Engineer: What stands out at this site on the tail assembly protein?

Analyst: A methionine on a helical surface, touched by three side chains of the starting nanobody. All structures and binding changes here are a model's predictions, not measurements.

Engineer: The target is: MNTFTVNGKEYKAKAFDFNLVCDLEDMGISLEQAGKKPMSMVRAYFGLCAEKGIKFAGKEMEAHIIGGGTFDDIMSAISDEMEKSDFFRSLKKKAETEDAENQTEAK

The starting nanobody is: QVQLQESGGGLVQPGGSLRLSCAASGRTISGYNASWFRQAPGKEREFVAVAYARFPFPFYADSVQGRFTVSRDDAKNTVYLQMNSLKPEDTAVYYCAITRSWSIRGEYDYWGQGTQVTVSA

Predicted structure:
């Protein structure tokens, strides 16, 4: 069971499946842009895990940081869920196969 | 306190590939965001890529997106930059840098000495 703490409360990390990716996009976060906007990604993911809106998530993250917390726990949870995601693993494997077929001679 | 040493640079033909390494000593990099920068002669240093400490989504400058891949191996205390489809415009000294800051535009705590990459026909 993968969990993280924000502002003194424990939350269950959501799996990185197709529905989560779509939910993030509906909130304005594409995975292509996640690295450009890490704080927006964290806020959106936390909002989904807490089953609350983006304003709640933002206020709780701010209170967490002001109270001496860090982003480490939630970011580790995100990383762990992505790493064990069968969905993401399948997408990554397919992309690597296409790259090898297209760039085998470039070695 | 922390020392960063880049390696893997060299001379390569256009279209070629190189893999840069940045070995850290004196402290583990596991809590640091790690970035690559480059500086060509007569130009200002520019951001290339960032591998965040725990956040699994890297970010790249537009000029290298799709051609370069940043990665890290915290167990080996090393950051990597895989550079594919190299162009003459990629010729520069490449630096690694680490920070605890959230922002790729923030101050970096430690810098490496740099490794030269030259892409020439």
């Amino acid at each position: 069971m993968n969990t993280f703490t924000v502002n003194g409360k424990e939350y269950k990390a959501k799996a990185f499946d197709f529905n989560l990716v779509c939910d993030l996009e509906d909130m304005g976060i594409s995975l292509e842009q996640a690295g450009k906007k890490p704080m927006s990604m964290v806020r959106a993911y936390f909002g989904l895990c807490a089953e609350k809106g983006i304003k709640f998530a933002g206020k709780e993250m701010e209170a967490h940081i002001i109270g001496g917390g860090t982003f480490d726990d939630i970011m580790s949870a995100i990383s762990d869920e992505m790493e064990k995601s069968d969905f993401f693993r399948s997408l990554k494997k397919k992309a690597e196969t296409e790259d090898a077929e297209n760039q085998t001679e470039a070695k | 306190q922390v020392q960063l040493q880049e390696s893997g640079g060299g001379l390569v033909q256009p279209g070629g590939s190189l893999r840069l390494s940045c070995a850290a000593s004196g402290r583990t990099i596991s809590g640091y965001n790690a970035s690559w920068f480059r500086q060509a002669p007569g130009k200002e240093r520019e951001f290339v890529a960032v591998a965040y400490a725990r956040f699994p989504f890297p970010f790249y400058a537009d000029s290298v997106q799709g051609r370069f891949t940043v990665s890290r191996d915290d167990a080996k205390n090393t950051v990597y930059l895989q550079m594919n489809s190299l162009k003459p415009e990629d010729t520069a000294v490449y630096y690694c840098a680490i920070t605890r800051s959230w922002s790729i535009r923030g101050e970096y705590d430690y810098w490496g000495q740099g490794t030269q990459v030259t892409v020439s026909a």

With each chain numbered sequentially, how do they meet?

Analyst: That methionine is the target's M75, contacted by the binder's R54 and F55 in CDR2 and W102 in CDR3. Binder Y52, P56, F57 and F59 also lie against the helices.

Engineer: What does N33S/F55I/F57W do?

Analyst: Predicted affinity is lower, and the variant has no reliable pose. In the parent, N33 in CDR1 makes no steady contact, while F55 and F57 both cover target A34 and M41. Reshaping both rings may spoil that fit.

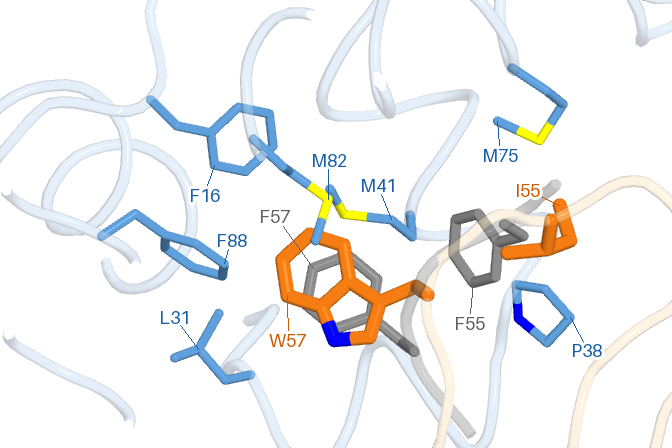
F57W and F55I near target L31, M41 and M75, with old side chains gray, new ones orange and target residues blue. The close-ups each come from a single predicted structure, whose polar contacts are dashed; some don't hold up in repeat predictions, and the text doesn't count them.

Engineer: And Y52F/F55V/W102Y?

Analyst: It is predicted to be strongly deleterious, with no dependable placement. Phenylalanine lacks the hydroxyl for Y52's hydrogen bond to the target's G35 backbone, and the other mutations shrink two groups touching M75. Any could be responsible.

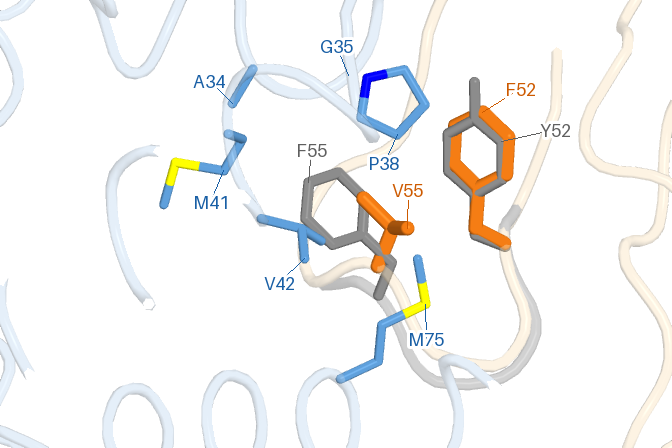
F55V and Y52F overlaid on the parent's pose, near target G35, P38 and M75.

Engineer: What about F55Y alone?

Analyst: Predicted affinity is higher, making this the parent. The ring loses target V42 but keeps A34, P38, M41 and M75, and gains a hydrogen bond to A34's backbone. The added hydroxyl probably anchors it.

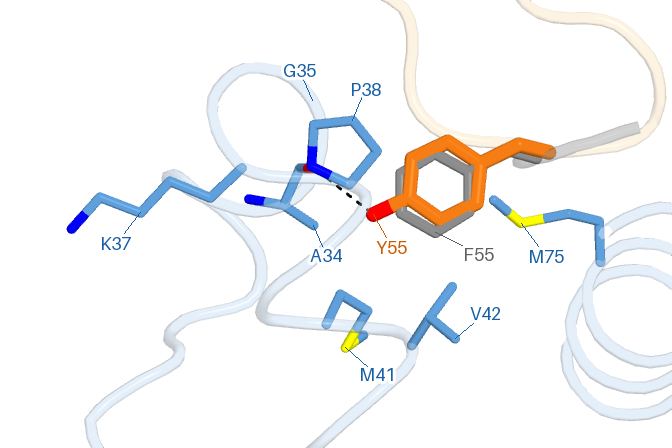
F55Y among target A34, P38, M41 and M75.

Engineer: How does R54W/Y55F/F59T fare?

Analyst: Predicted affinity falls sharply. The pose shifts, with W54 occupying much of Y55's former patch and T59 retaining only target K36. R54's salt bridge to target D72 disappears, as do the hydrogen bonds to A34 and G35. The new hydrophobic contacts apparently cannot compensate.

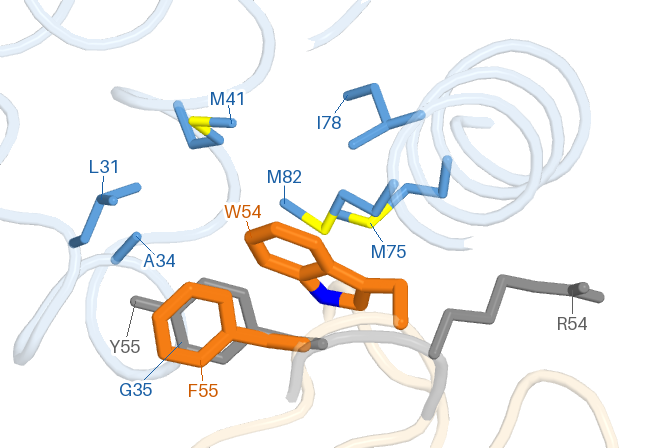
R54W and Y55F near target A34, M41 and M75, with the old binder overlaid on the new pose.

Engineer: And R54T by itself?

Analyst: That is predicted to be very deleterious, and the binding mode becomes uncertain. Threonine is short and uncharged, so it probably cannot replace arginine's reach to the acidic target D72.

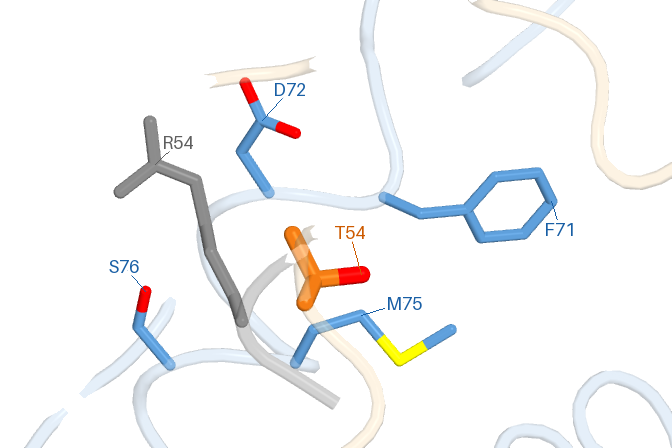
R54T overlaid on the parent's pose, near target D72, M75 and S76.

Engineer: What happens with G31S/Y52W/R54K?

Analyst: The set is predicted to be beneficial and becomes the parent. In CDR1, S31 hydrogen-bonds to target D72, where glycine had no steady contact. W52 preserves the G35 bond, presumably through its indole NH, and still meets P38. K54 rests against D72 and M75 without the salt bridge, so that bridge appears dispensable here. No single mutation can take the credit.

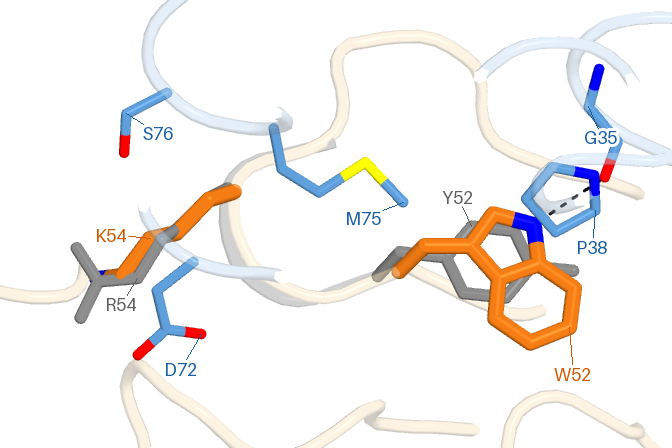
R54K and Y52W beside target G35, P38 and D72.

Engineer: What about F57M/W102Y?

Analyst: Predicted affinity drops. M57 trades target L31 and M41 for F88, and the smaller Y102 loses target F71. The S31 bond to D72 also goes, and binder D62 approaches target E32, pairing two negative charges.

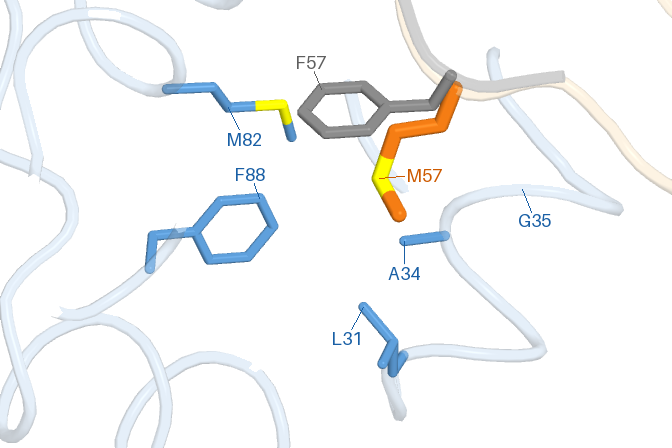
F57M near target L31, M82 and F88, with the old binder overlaid on the new pose.

Engineer: And P56V/F57M?

Analyst: This variant has higher predicted affinity and is the new parent. V56 gives up target I78, adds E83 and forms a backbone hydrogen bond to S79, plausibly because valine has the amide hydrogen proline lacks. K54's backbone also bonds to S79. M57 leaves L31 and M41 for F88 and K92, while Y55 exchanges M41 for I78 and M82. The effect of methionine at 57 may therefore depend on the accompanying mutation.

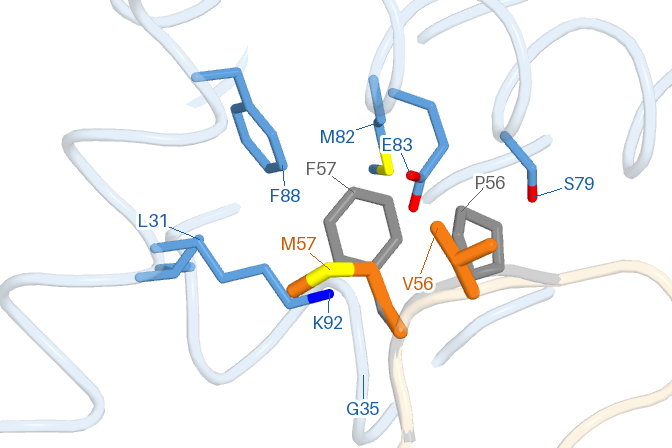
F57M and P56V near target S79, M82 and F88, with the old binder overlaid on the new pose.

Engineer: How about W52M/M57E/W102I?

Analyst: Predicted affinity is much lower, and no convincing complex emerges. Two large rings vanish from around target P38, and glutamate would bring charge against the nonpolar M82 and F88.

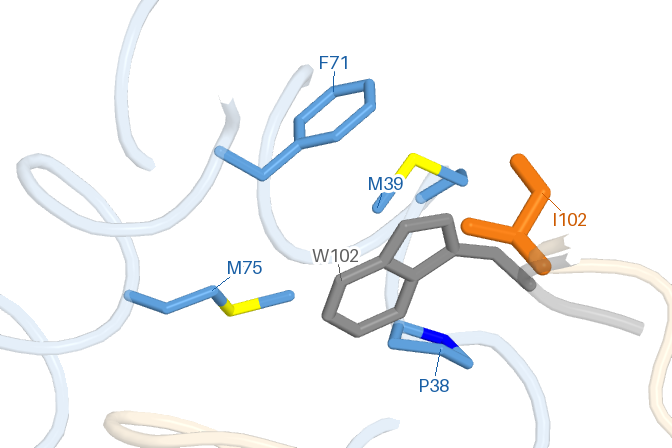
W102I overlaid on the parent's pose, near target P38, M39, F71 and M75.

Engineer: What does W52F/K54S/F59Y give?

Analyst: A large loss in predicted affinity, with the docking unresolved. F52 cannot donate a side-chain hydrogen bond to target G35, and serine probably falls short of D72. Y59 adds a hydroxyl where F59 lay against G35 and K36, with unknown effect.

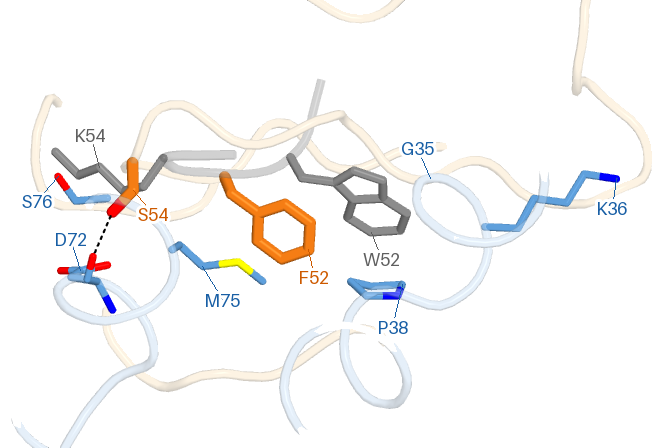
K54S and W52F near target G35, P38 and D72.

Engineer: And W52Y/M57I/F59K?

Analyst: It is predicted to be highly deleterious, without a trustworthy pose. Tyrosine served at 52 earlier, so suspicion falls more on branched isoleucine fitting poorly against target M82 and F88, or on lysine facing the positive target K36.

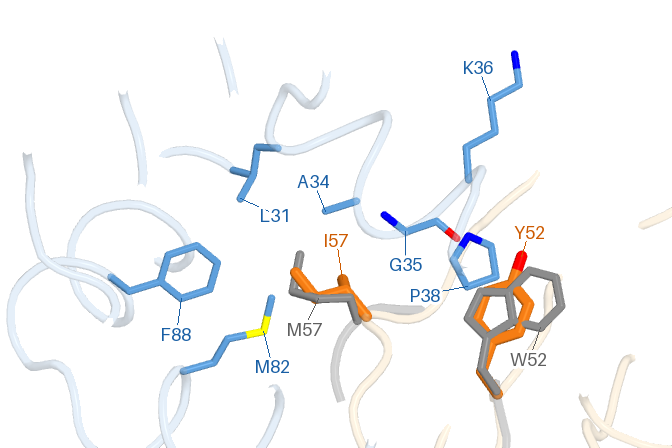
M57I and W52Y overlaid on the parent's pose, near target G35, M82 and F88.

Engineer: What about W102Y/R105S in CDR3?

Analyst: Predicted affinity is far lower. Y102 touches the same target residues as tryptophan, and neither residue at 105 makes steady contact, so local contacts don't explain it. Elsewhere, Y55 regains target M41, but framework Q65 loses its hydrogen bond to target D99, and framework R67 leaves target Q103.

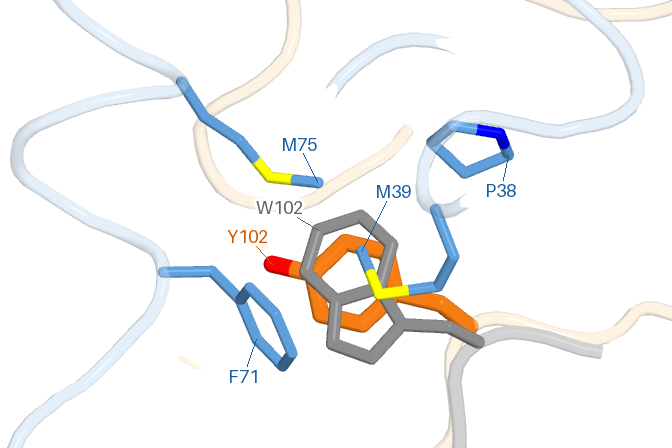
W102Y against target P38, M39, F71 and M75.

Engineer: How does Y55L/F59Y do?

Analyst: The pair is predicted to be markedly deleterious, leaving the binder's position unclear. Leucine stays hydrophobic but cannot supply Y55's bond to target A34. The change at 59, beside target K36, may contribute too.

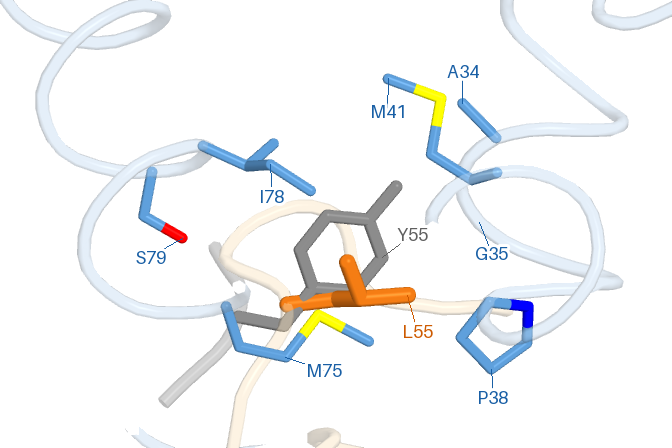
Y55L overlaid on the parent's pose, near target A34, M75 and I78.

Engineer: And S31E/W52L/Y55S?

Analyst: Predicted affinity falls steeply, and the model settles on no pose. Glutamate could repel target D72, serine's former partner, while both rings that bond to the target backbone at A34 and G35 are removed.

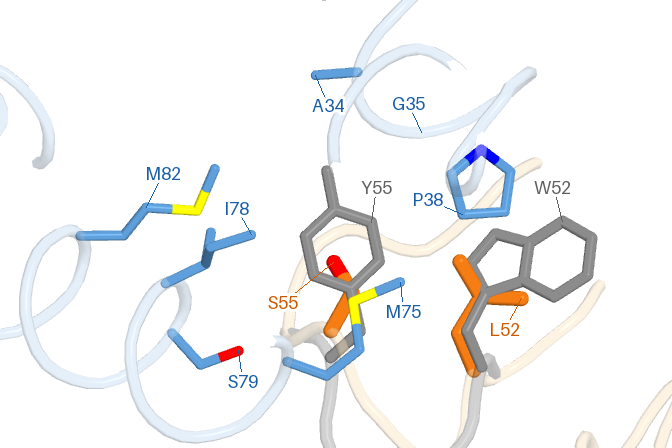
Y55S and W52L overlaid on the parent's pose, near target A34, G35 and P38.

Engineer: What comes of W52F/P58S/F59W?

Analyst: Much lower predicted affinity, with no credible arrangement. Position 52 again loses its donor for target G35. P58 only grazes G35 but may hold the loop's shape, and tryptophan at 59 could crowd target K36.

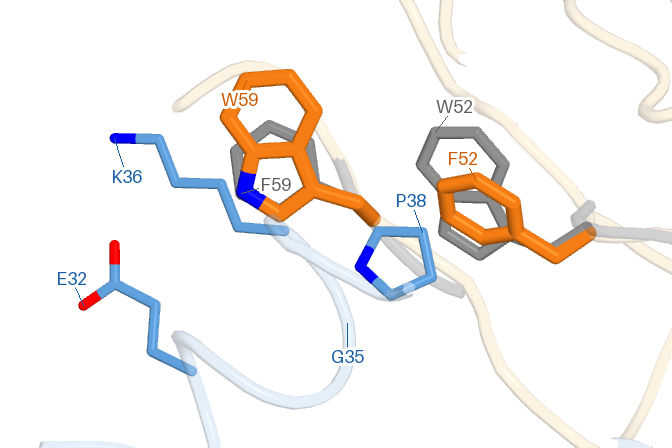
F59W and W52F overlaid on the parent's pose, near target G35, K36 and P38.

Engineer: And A53V/P58F/F59L?

Analyst: It is predicted to be severely deleterious, and its placement is uncertain. A53 and P58 only brush target M75 and G35, respectively, so bulkier replacements may distort CDR2. Leucine also removes the flat ring against G35 and K36.

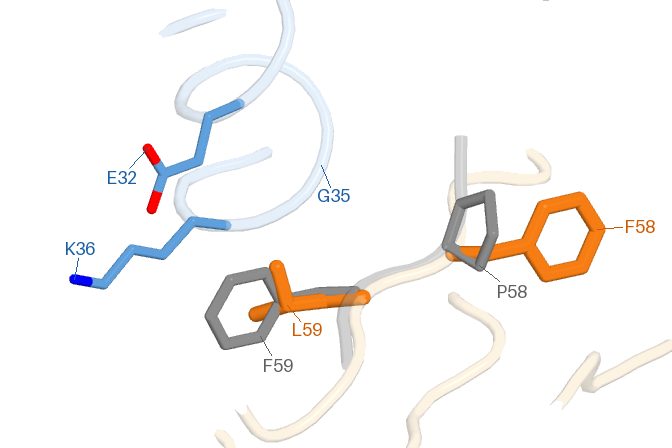
F59L and P58F overlaid on the parent's pose, near target E32, G35 and K36.

Engineer: Which design comes out best?

Analyst: The one carrying G31S/Y52W/R54K/F55Y/P56V/F57M. Its predicted affinity is far higher than the starting design's, and its interface is modelled with confidence.

Its sequence is: QVQLQESGGGLVQPGGSLRLSCAASGRTISSYNASWFRQAPGKEREFVAVAWAKYVMPFYADSVQGRFTVSRDDAKNTVYLQMNSLKPEDTAVYYCAITRSWSIRGEYDYWGQGTQVTVSA

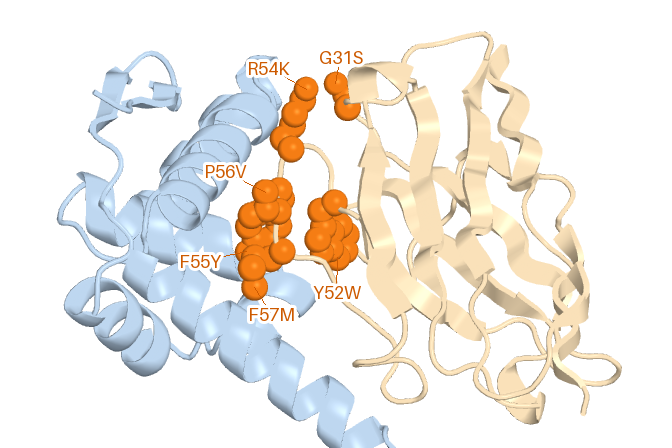
The final complex, with the target pale blue, the binder pale orange and side chains that differ from the start as orange spheres.

Engineer: So what does this target want from a binder?

Analyst: The predictions favor a CDR2 that combines hydrophobic packing with hydrogen bonds. That means aromatic donors at binder 52 and 55 for the target's G35 and A34 backbone, with tyrosine at 55 the best-isolated gain. Near target D72, they favor serine at 31 and a long, basic side chain at 54. Valine at 56 with methionine at 57 suits the stretch from target S79 to K92. F59 stays against target G35 and K36, W102 covers P38, M39, F71 and M75, and framework D62, Q65 and R67 bond to the target around D99 and Q103.

They disfavor a short side chain at 54, losing the donors at 52 or 55, replacing F59 or W102, adding bulk at 53 or 58, and acidic residues at 31 or 57. Apart from the warning at 54, these come from combined mutations, so individual blame remains uncertain.